# Shaping a minibinder against a bacterial DUF433 protein

An arginine projects from one helix of the target, a bacterial DUF433 domain-containing protein, placing a long, positively charged side chain beside a patch of leucines and alanines. A helical minibinder of 93 residues was modelled against this surface. All structures and binding outcomes described here came from computational prediction and were not measured.

Target sequence: MRDNELLRRVEVNPRVMLGKPVVRGTRIPVEQILRKLAQNIAPDEIIADFPQLVLDDVRAALEYAARLAGHFVVLSESGVRIRPLR

Starting binder: SGKYFDALILIGAKAAKKLKKALESGENLSPQEEFHLKVITLAAFEASYNFLKNGKIEEAKKALGVMDEIVKAVEKYQPSKKEAIKLYEEINQ

Co-folded model of the target and the binder:
């Protein structure tokens, strides 16, 4: 999936959560998704807690974080890779 | 599976390195970019801290390299580790 399609799911709006990145159309901060992933909570359990989310919203949160770090995410059945932007 | 956790740990390591490099080189990050990189870095720190607290040594080892980079980056951007620990505890609430 192209990086810019996932990134469109993340909104940064000064009037929403003081400019914190959120999932578009919601007030769910990207950082809350990242914190649950840090606890090794599976995406389907995250979605159970935030039913307005779909899997691509969780992927978008990761892609936003990777983009800020100068990278992009490649998820496969065999694992995960991150690669530099360029 | 844990591939999403693995991705966050790898991203956290790169975020910590970007913060460290910006501090050392004088690279300009916007205040928003700096804040968000700190949050990403501290989420990876939370992962390693929680694993150590719960005796999950293999998961903690996976995050240890990221944890070292996080501590170094936070020390460069904040004057004390106490502030970094407080931020970590606030995020954990």
């Amino acid at each position: 999936m192209r990086d810019n399609e996932l990134l469109r799911r993340v909104e940064v709006n000064p009037r929403v959560m003081l400019g914190k990145p959120v999932v578009r159309g919601t007030r769910i901060p990207v950082e809350q998704i990242l914190r649950k992933l840090a606890q090794n909570i599976a995406p389907d359990e995250i979605i159970a807690d935030f039913p307005q989310l779909v899997l691509d919203d969780v992927r978008a949160a990761l892609e936003y974080a990777a983009r800020l770090a100068g990278h992009f995410v490649v998820l496969s059945e065999s694992g995960v890779r991150i690669r530099p932007l360029r | 599976s844990g591939k999403y956790f693995d991705a966050l740990i790898l991203i956290g390591a790169k975020a910590a390195k970007k913060l460290k490099k910006a501090l050392e080189s004088g690279e300009n990050l916007s205040p928003q970019e700096e804040f968000h990189l700190k949050v990403i870095t501290l989420a990876a720190f939370e992962a390693s801290y929680n694993f150590l607290k719960n005796g999950k040594i293999e998961e903690a080892k996976k995050a240890l390299g990221v944890m070292d980079e996080i501590v170094k980056a936070v020390e460069k951007y904040q004057p004390s580790k106490k502030e970094a620990i407080k931020l970590y505890e606030e995020i954990n609430q």

At the start, the binder's first helix laid Tyr4, Ala7, Leu8 and Ile11 across a nonpolar surface that included target Leu37, Leu62, Val80 and Ile82. Its second helix reached target Glu31, Tyr64 and Leu68. Each round applied one or more swaps to the best design so far and was judged against it. Residues belong to the binder unless assigned to the target.

## Round 1: alanine 7 to tyrosine

This swap was predicted to destabilize the complex severely. Ala7 had rested against target Leu62 and Val80, and with tyrosine the binder could not be placed reliably. A space suited to a methyl group probably could not hold an aromatic ring.

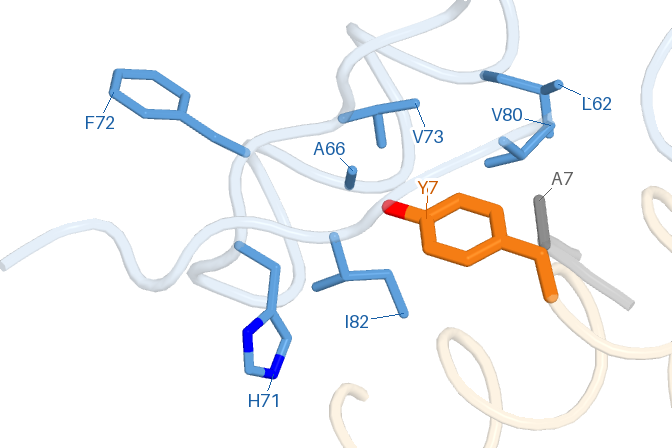
Alanine 7 to tyrosine, with the old side chain gray, the new one orange, and target residues, including Leu62 and Val80, blue. The close-ups each come from a single predicted structure, whose polar contacts are dashed; only those that persist from model to model count as bonds in the text.

## Round 2: isoleucine 91 to glutamine

Computed binding fell steeply. Ile91, in the fourth helix, had hydrogen-bonded through its backbone to target Arg35, and the variant had no dependable binding mode. Glutamine offers the same backbone, so that contact did not explain the loss.

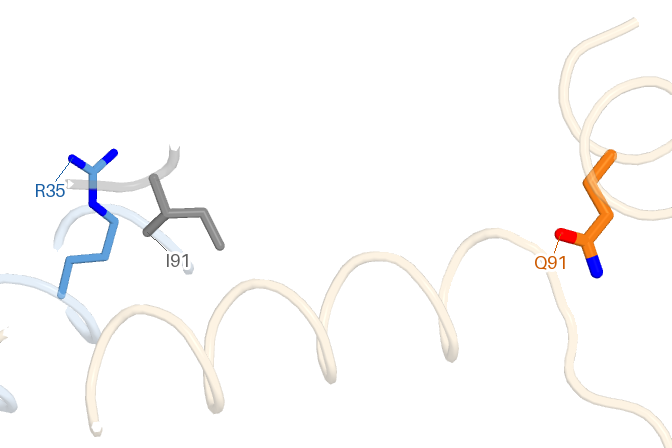
Isoleucine 91 to glutamine near target Arg35, overlaid on the earlier pose.

## Round 3: alanine 43 to valine

Valine was predicted to be advantageous and was kept. Ala43, in the second helix, had only grazed target Leu34 and Ala38, whereas Val43 nestled against target Arg35 and Ala38. Its two extra methyl groups plausibly filled a gap, although Ile40 lost contact with target Leu68.

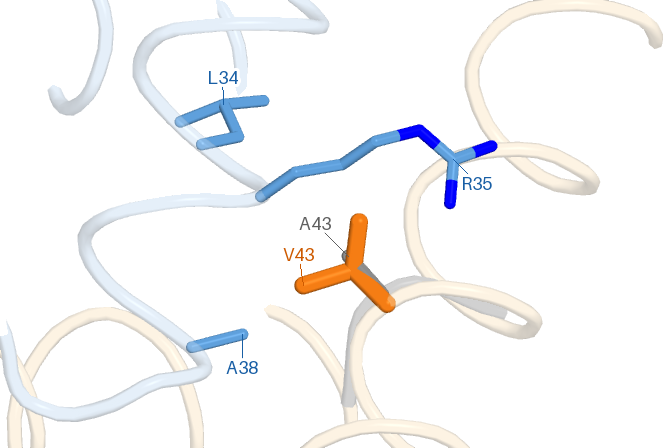
Alanine 43 to valine, with target Leu34, Arg35 and Ala38.

## Round 4: lysine 18 to asparagine

Computed binding went down. Lys18, in the first helix, had hydrogen-bonded to the backbone of target Leu68 and lain against target Ala69. Asparagine bonded to the backbone of target Ala69 instead but gave up the packing, suggesting that lysine's long carbon chain was useful.

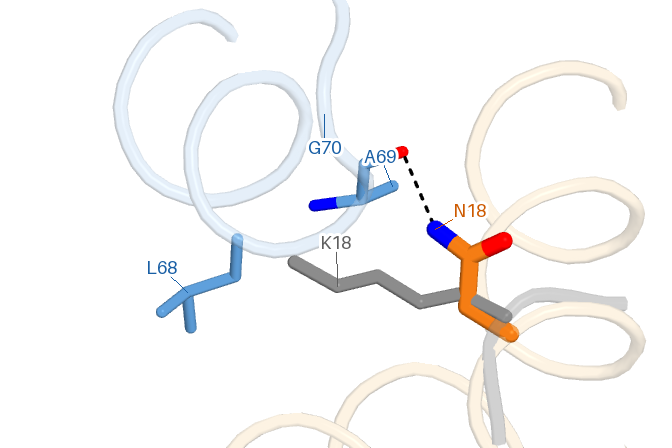
Lysine 18 to asparagine, with target Leu68, Ala69 and Gly70.

## Round 5: lysine 18 to tyrosine, leucine 42 to valine

The pair was predicted to be damaging. Tyr18 merely brushed target Leu68, replacing neither of lysine's contacts, while position 42 remained at the fringe of target Arg35. Losing lysine was a plausible cause, though the swaps were not separated.

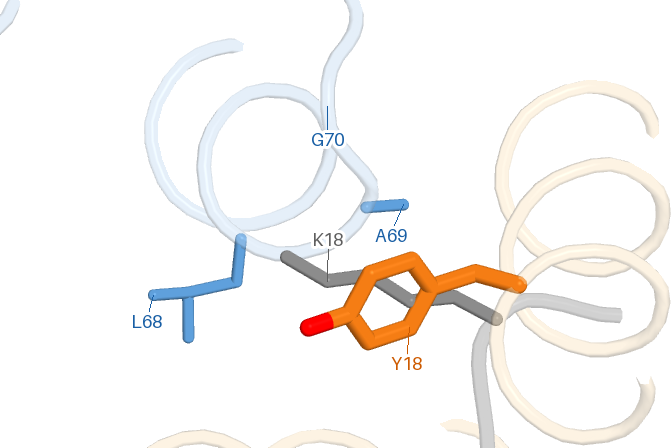
Lysine 18 to tyrosine, with target Leu68, Ala69 and Gly70.

## Round 6: phenylalanine 35 to tyrosine, histidine 36 to phenylalanine, valine 39 to threonine, leucine 42 to glutamate

These second-helix swaps were predicted to stabilize the complex, and all were carried forward. Phe36 gave up histidine's hydrogen bond to target Tyr64 but added contacts with target Val30, Leu34 and Ala65, a setting suited to a nonpolar ring. Tyr35 loosened its contact with target Glu31, Thr39 stayed against that residue, and Glu42 had no steady partner. The broader packing may have helped, but no swap was tested alone.

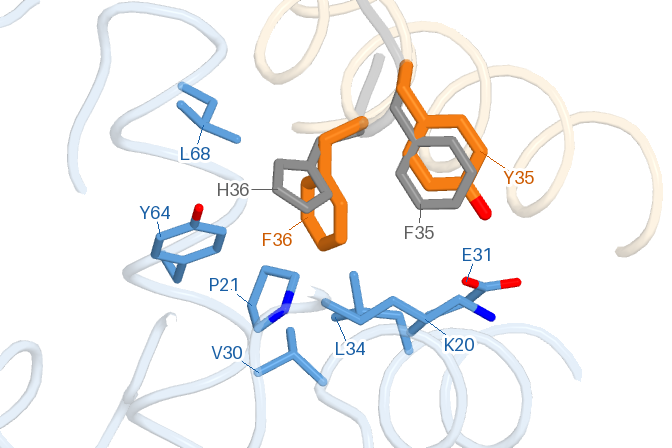
Histidine 36 to phenylalanine and phenylalanine 35 to tyrosine, with target Pro21, Glu31, Leu34 and Tyr64.

## Round 7: phenylalanine 5 to glutamine, leucine 10 to glutamate

Computed binding went up, and both first-helix swaps were retained. Gln5 preserved the contacts with target Ala38 and Asn40 and added a hydrogen bond to that alanine's backbone. Glu10 lay against target Ile82 as leucine had. Elsewhere, Glu42 formed a salt bridge with target Arg35, so either new polar contact could have contributed.

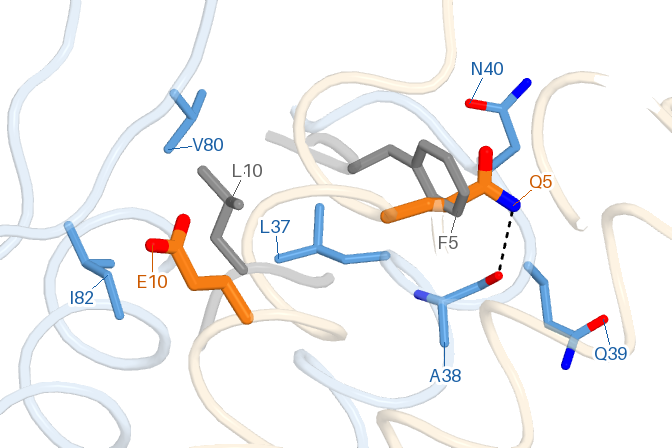
Phenylalanine 5 to glutamine and leucine 10 to glutamate, with target Ala38, Asn40 and Ile82.

## Round 8: glycine 2 to asparagine, alanine 47 to threonine, lysine 81 to glutamate

Together these were predicted to be highly damaging. Asn2, in the opening loop, gained hydrogen bonds to target Asn40, Thr47 still met target Ala38, and position 81 stayed off the interface. Neighbouring contacts shifted, with Tyr4 leaving target Val80 and Gln5 no longer packing against target Ala38, but this did not clearly explain so large a loss.

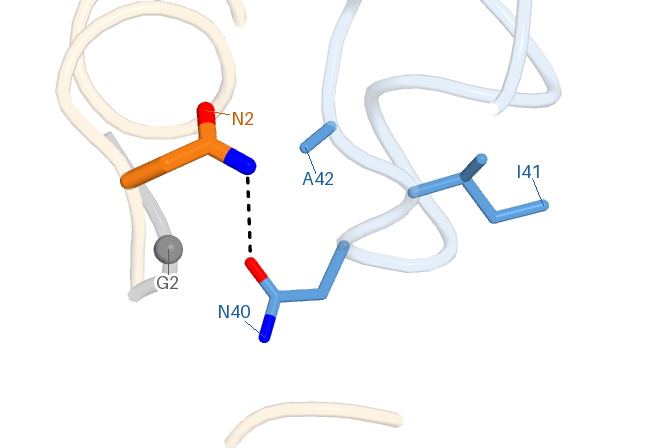
Glycine 2 to asparagine near target Asn40, with the old binder overlaid on the new pose.

## Round 9: glutamine 32 to glutamate

The swap was predicted to be tolerated, without benefit, and was not kept. Gln32, in the second helix, had scarcely reached target Gly19, and glutamate found no lasting partner, consistent with a peripheral position.

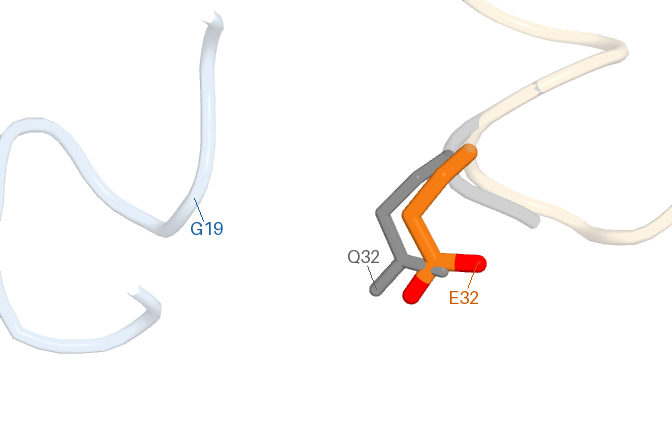
Glutamine 32 to glutamate, with target Gly19.

## Round 10: lysine 3 to glutamine, glutamate 10 to tyrosine, glutamate 33 to tryptophan, alanine 47 to valine

Computed binding hardly moved, and the best design so far stood. Gln3 gained a hydrogen bond to the backbone of target Val80, while Trp33 made less contact with target Leu68 than glutamate had. Tyr10 and Val47 kept their predecessors' partners, target Ile82 and Ala38. Small gains and losses may have cancelled.

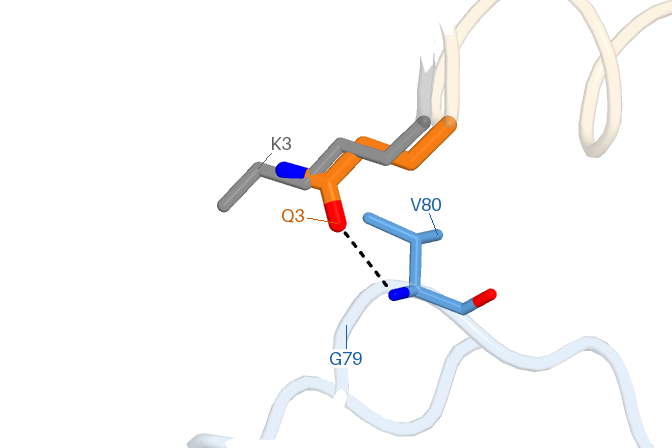
Lysine 3 to glutamine, with target Gly79 and Val80.

## Round 11: phenylalanine 36 to alanine, glutamate 46 to leucine, alanine 47 to lysine

This set was predicted to destabilize the complex greatly, leaving no credible docked arrangement. It removed the ring lying among target Leu34, Tyr64 and Leu68, eliminated Glu46's salt bridge to target Arg35, and put a long, charged side chain where alanine had met target Ala38. Any of these could have been responsible.

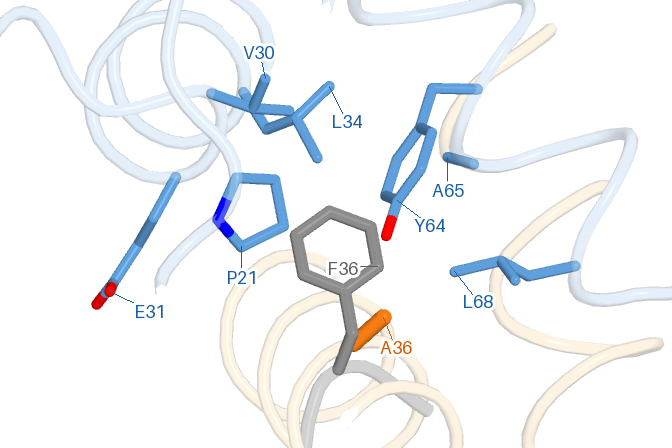
Phenylalanine 36 to alanine, with target Leu34, Tyr64 and Leu68.

## Round 12: glutamine 5 to methionine, phenylalanine 36 to arginine

With these swaps, computed binding declined. Met5 still touched target Asn40 but could not donate glutamine's hydrogen bond. Arg36 bonded to target Tyr64 and the backbone of target Gly19, yet surrendered most of the ring's nonpolar contacts, apparently a poor exchange.

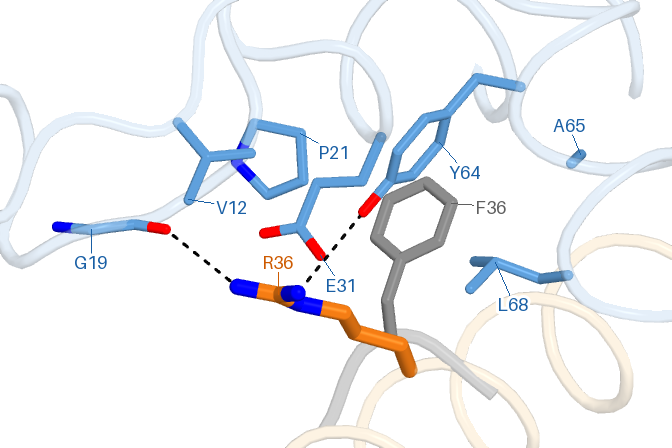
Phenylalanine 36 to arginine, with target Gly19, Pro21 and Tyr64.

## Round 13: alanine 22 to lysine, isoleucine 40 to methionine, aspartate 68 to glutamate

The combination was predicted to be advantageous and became the best design so far. Binder positions 22 and 68 had no steady target contact before or after, and Met40 traded isoleucine's packing against target Ala65 for a glancing touch on target Leu34. Lys18 gained contact with target Ala69 and Tyr35 with target Pro21, while Phe36 lost target Pro21, Val30 and Leu34. These mixed changes left the improvement unexplained.

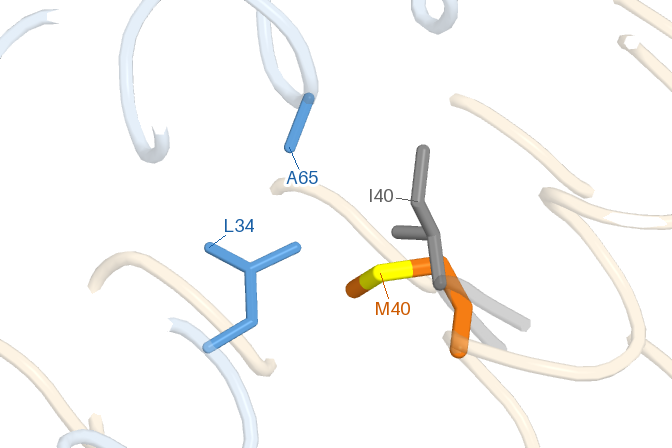
Isoleucine 40 to methionine, with target Leu34 and Ala65.

## Round 14: glutamate 10 to tryptophan, isoleucine 11 to tryptophan, lysine 14 to arginine, glutamine 32 to leucine

Computed binding dropped sharply. Trp11 kept isoleucine's partners, including target Leu62 and Ile82, and also reached target Ala69, His71 and Val73. Trp10 shifted to target His71, which Arg14 touched as lysine had, and Leu32 met target Pro21. However, Lys3 and Ala7 lost target Val80, and Leu8 lost target Leu62, so the added bulk may have prised the first helix from its seat.

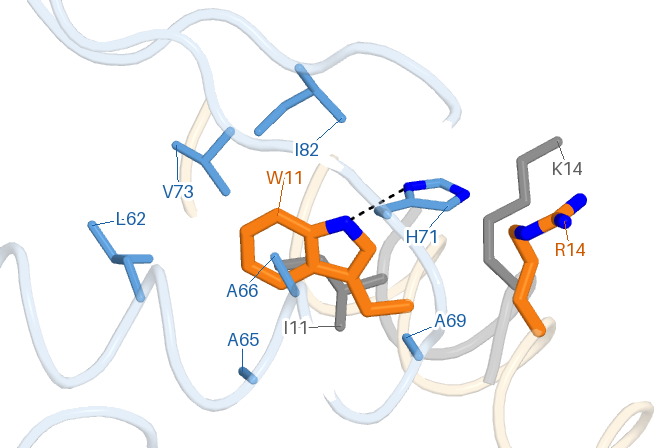
Isoleucine 11 to tryptophan and lysine 14 to arginine, with target Leu62, His71 and Ile82.

## Round 15: tyrosine 4 to asparagine, glutamine 5 to arginine, glutamate 46 to aspartate, asparagine 50 to arginine

These swaps were predicted to be severely damaging, and the binder's position became uncertain. Tyr4 had covered target Leu37, Pro43, Leu62 and Val80, a surface probably too broad for asparagine. Gln5, Glu46 and Asn50 had supplied polar bonds to target Ala38, Arg35 and Gln39, respectively. Such bonds depend on side-chain reach, so the harm may have been shared.

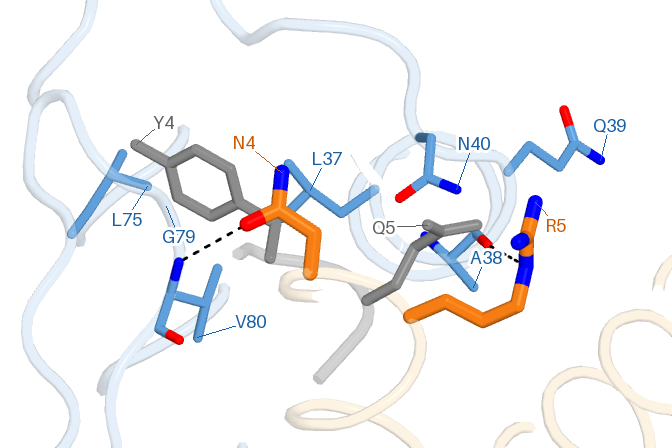
Glutamine 5 to arginine and tyrosine 4 to asparagine, with target Leu37, Ala38, Asn40 and Val80.

## Round 16: glutamate 42 to isoleucine

Isoleucine was predicted to be neutral and was not adopted. Glu42 had paired with target Arg35 while sitting near the like charge of target Glu31. Ile42 leaned on the arginine instead, perhaps offsetting the lost attraction through packing and relief of repulsion.

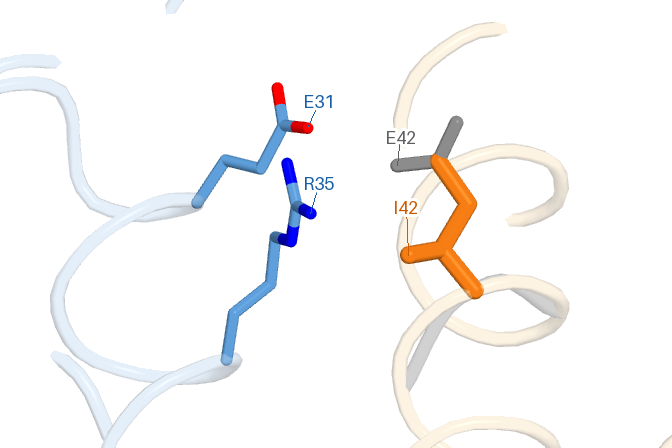
Glutamate 42 to isoleucine, with target Glu31 and Arg35.

## Round 17: glutamate 42 to leucine

Computed binding was essentially unchanged, so glutamate stayed. Leucine also replaced the salt bridge with packing against target Arg35, suggesting that side-chain branching mattered little here.

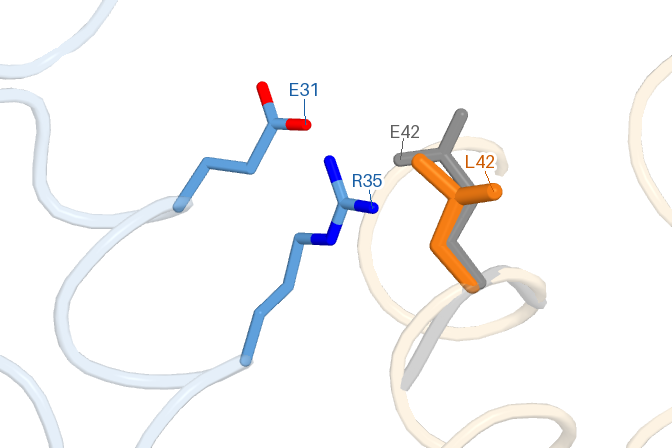
Glutamate 42 to leucine, with target Glu31 and Arg35.

## Round 18: tyrosine 4 to aspartate, glutamate 10 to methionine, phenylalanine 36 to glutamate

The set was predicted to destabilize the complex strongly, and no trustworthy placement emerged. Carboxylates replaced both Tyr4 and Phe36, the latter having rested on target Ala65 and Leu68. Burying charge against nonpolar surfaces is costly and was a likely cause, though a contribution from Met10 could not be excluded.

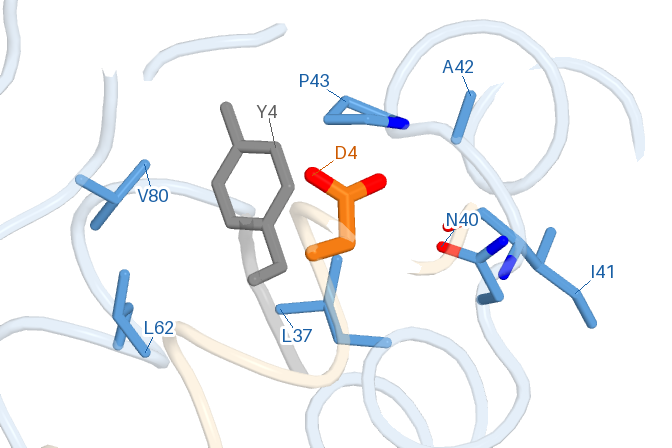
Tyrosine 4 to aspartate, overlaid on the earlier pose, with target Leu37, Pro43, Leu62 and Val80.

## Round 19: glycine 2 to threonine

Threonine was predicted to be tolerated but brought no gain and was dropped. Like glycine, it only skimmed target Asn40 from the opening loop.

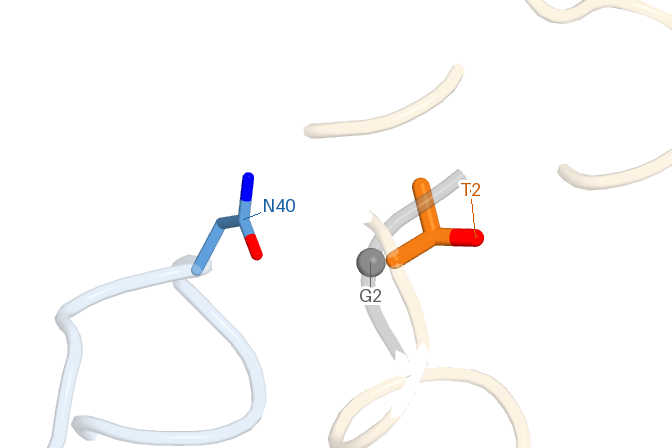
Glycine 2 to threonine, with target Asn40.

## The final design and the target's preferences

The best design overall came from round 13 and also carried the swaps of rounds 3, 6 and 7. Its predicted binding was far better than that of the starting design, and its interface was modelled with confidence.

Final binder: SGKYQDALIEIGAKAAKKLKKKLESGENLSPQEEYFLKTMTEVAFEASYNFLKNGKIEEAKKALGVMEEIVKAVEKYQPSKKEAIKLYEEINQ

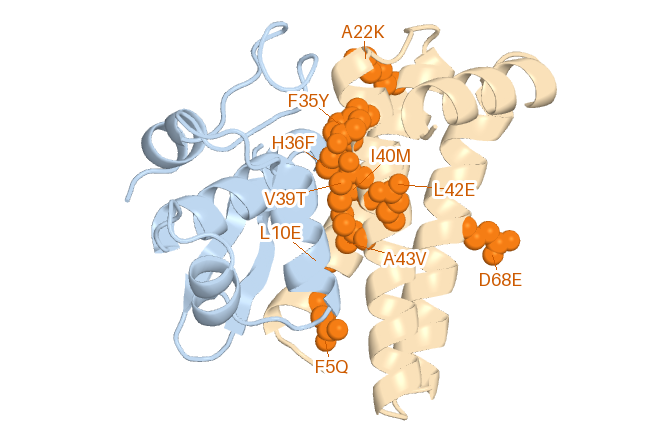
The final complex, with the target pale blue, the binder pale orange, and side chains differing from the start as orange spheres.

The predictions favored a closely fitted first helix, with aromatic Tyr4, small Ala7 and aliphatic Leu8 and Ile11 covering the surface around target Leu37, Leu62, Val80 and Ile82. At either end of this strip, they favored side chains able both to pack and to donate a hydrogen bond to the target backbone, as Gln5 and Lys18 did.

On the second helix, the favored designs placed a nonpolar ring at position 36 against target Ala65 and Leu68, and valine at 43 against target Arg35. Glu46 and Asn50 provided polar partners for target Arg35 and Gln39, although neither was varied alone. Position 42 accepted glutamate, isoleucine or leucine.

The predictions argued against a large ring at position 7 and against trading away Lys18. On the less direct evidence of combined swaps, they also disfavored crowding the region around position 11 and replacing the rings at 4 and 36 with small or charged side chains.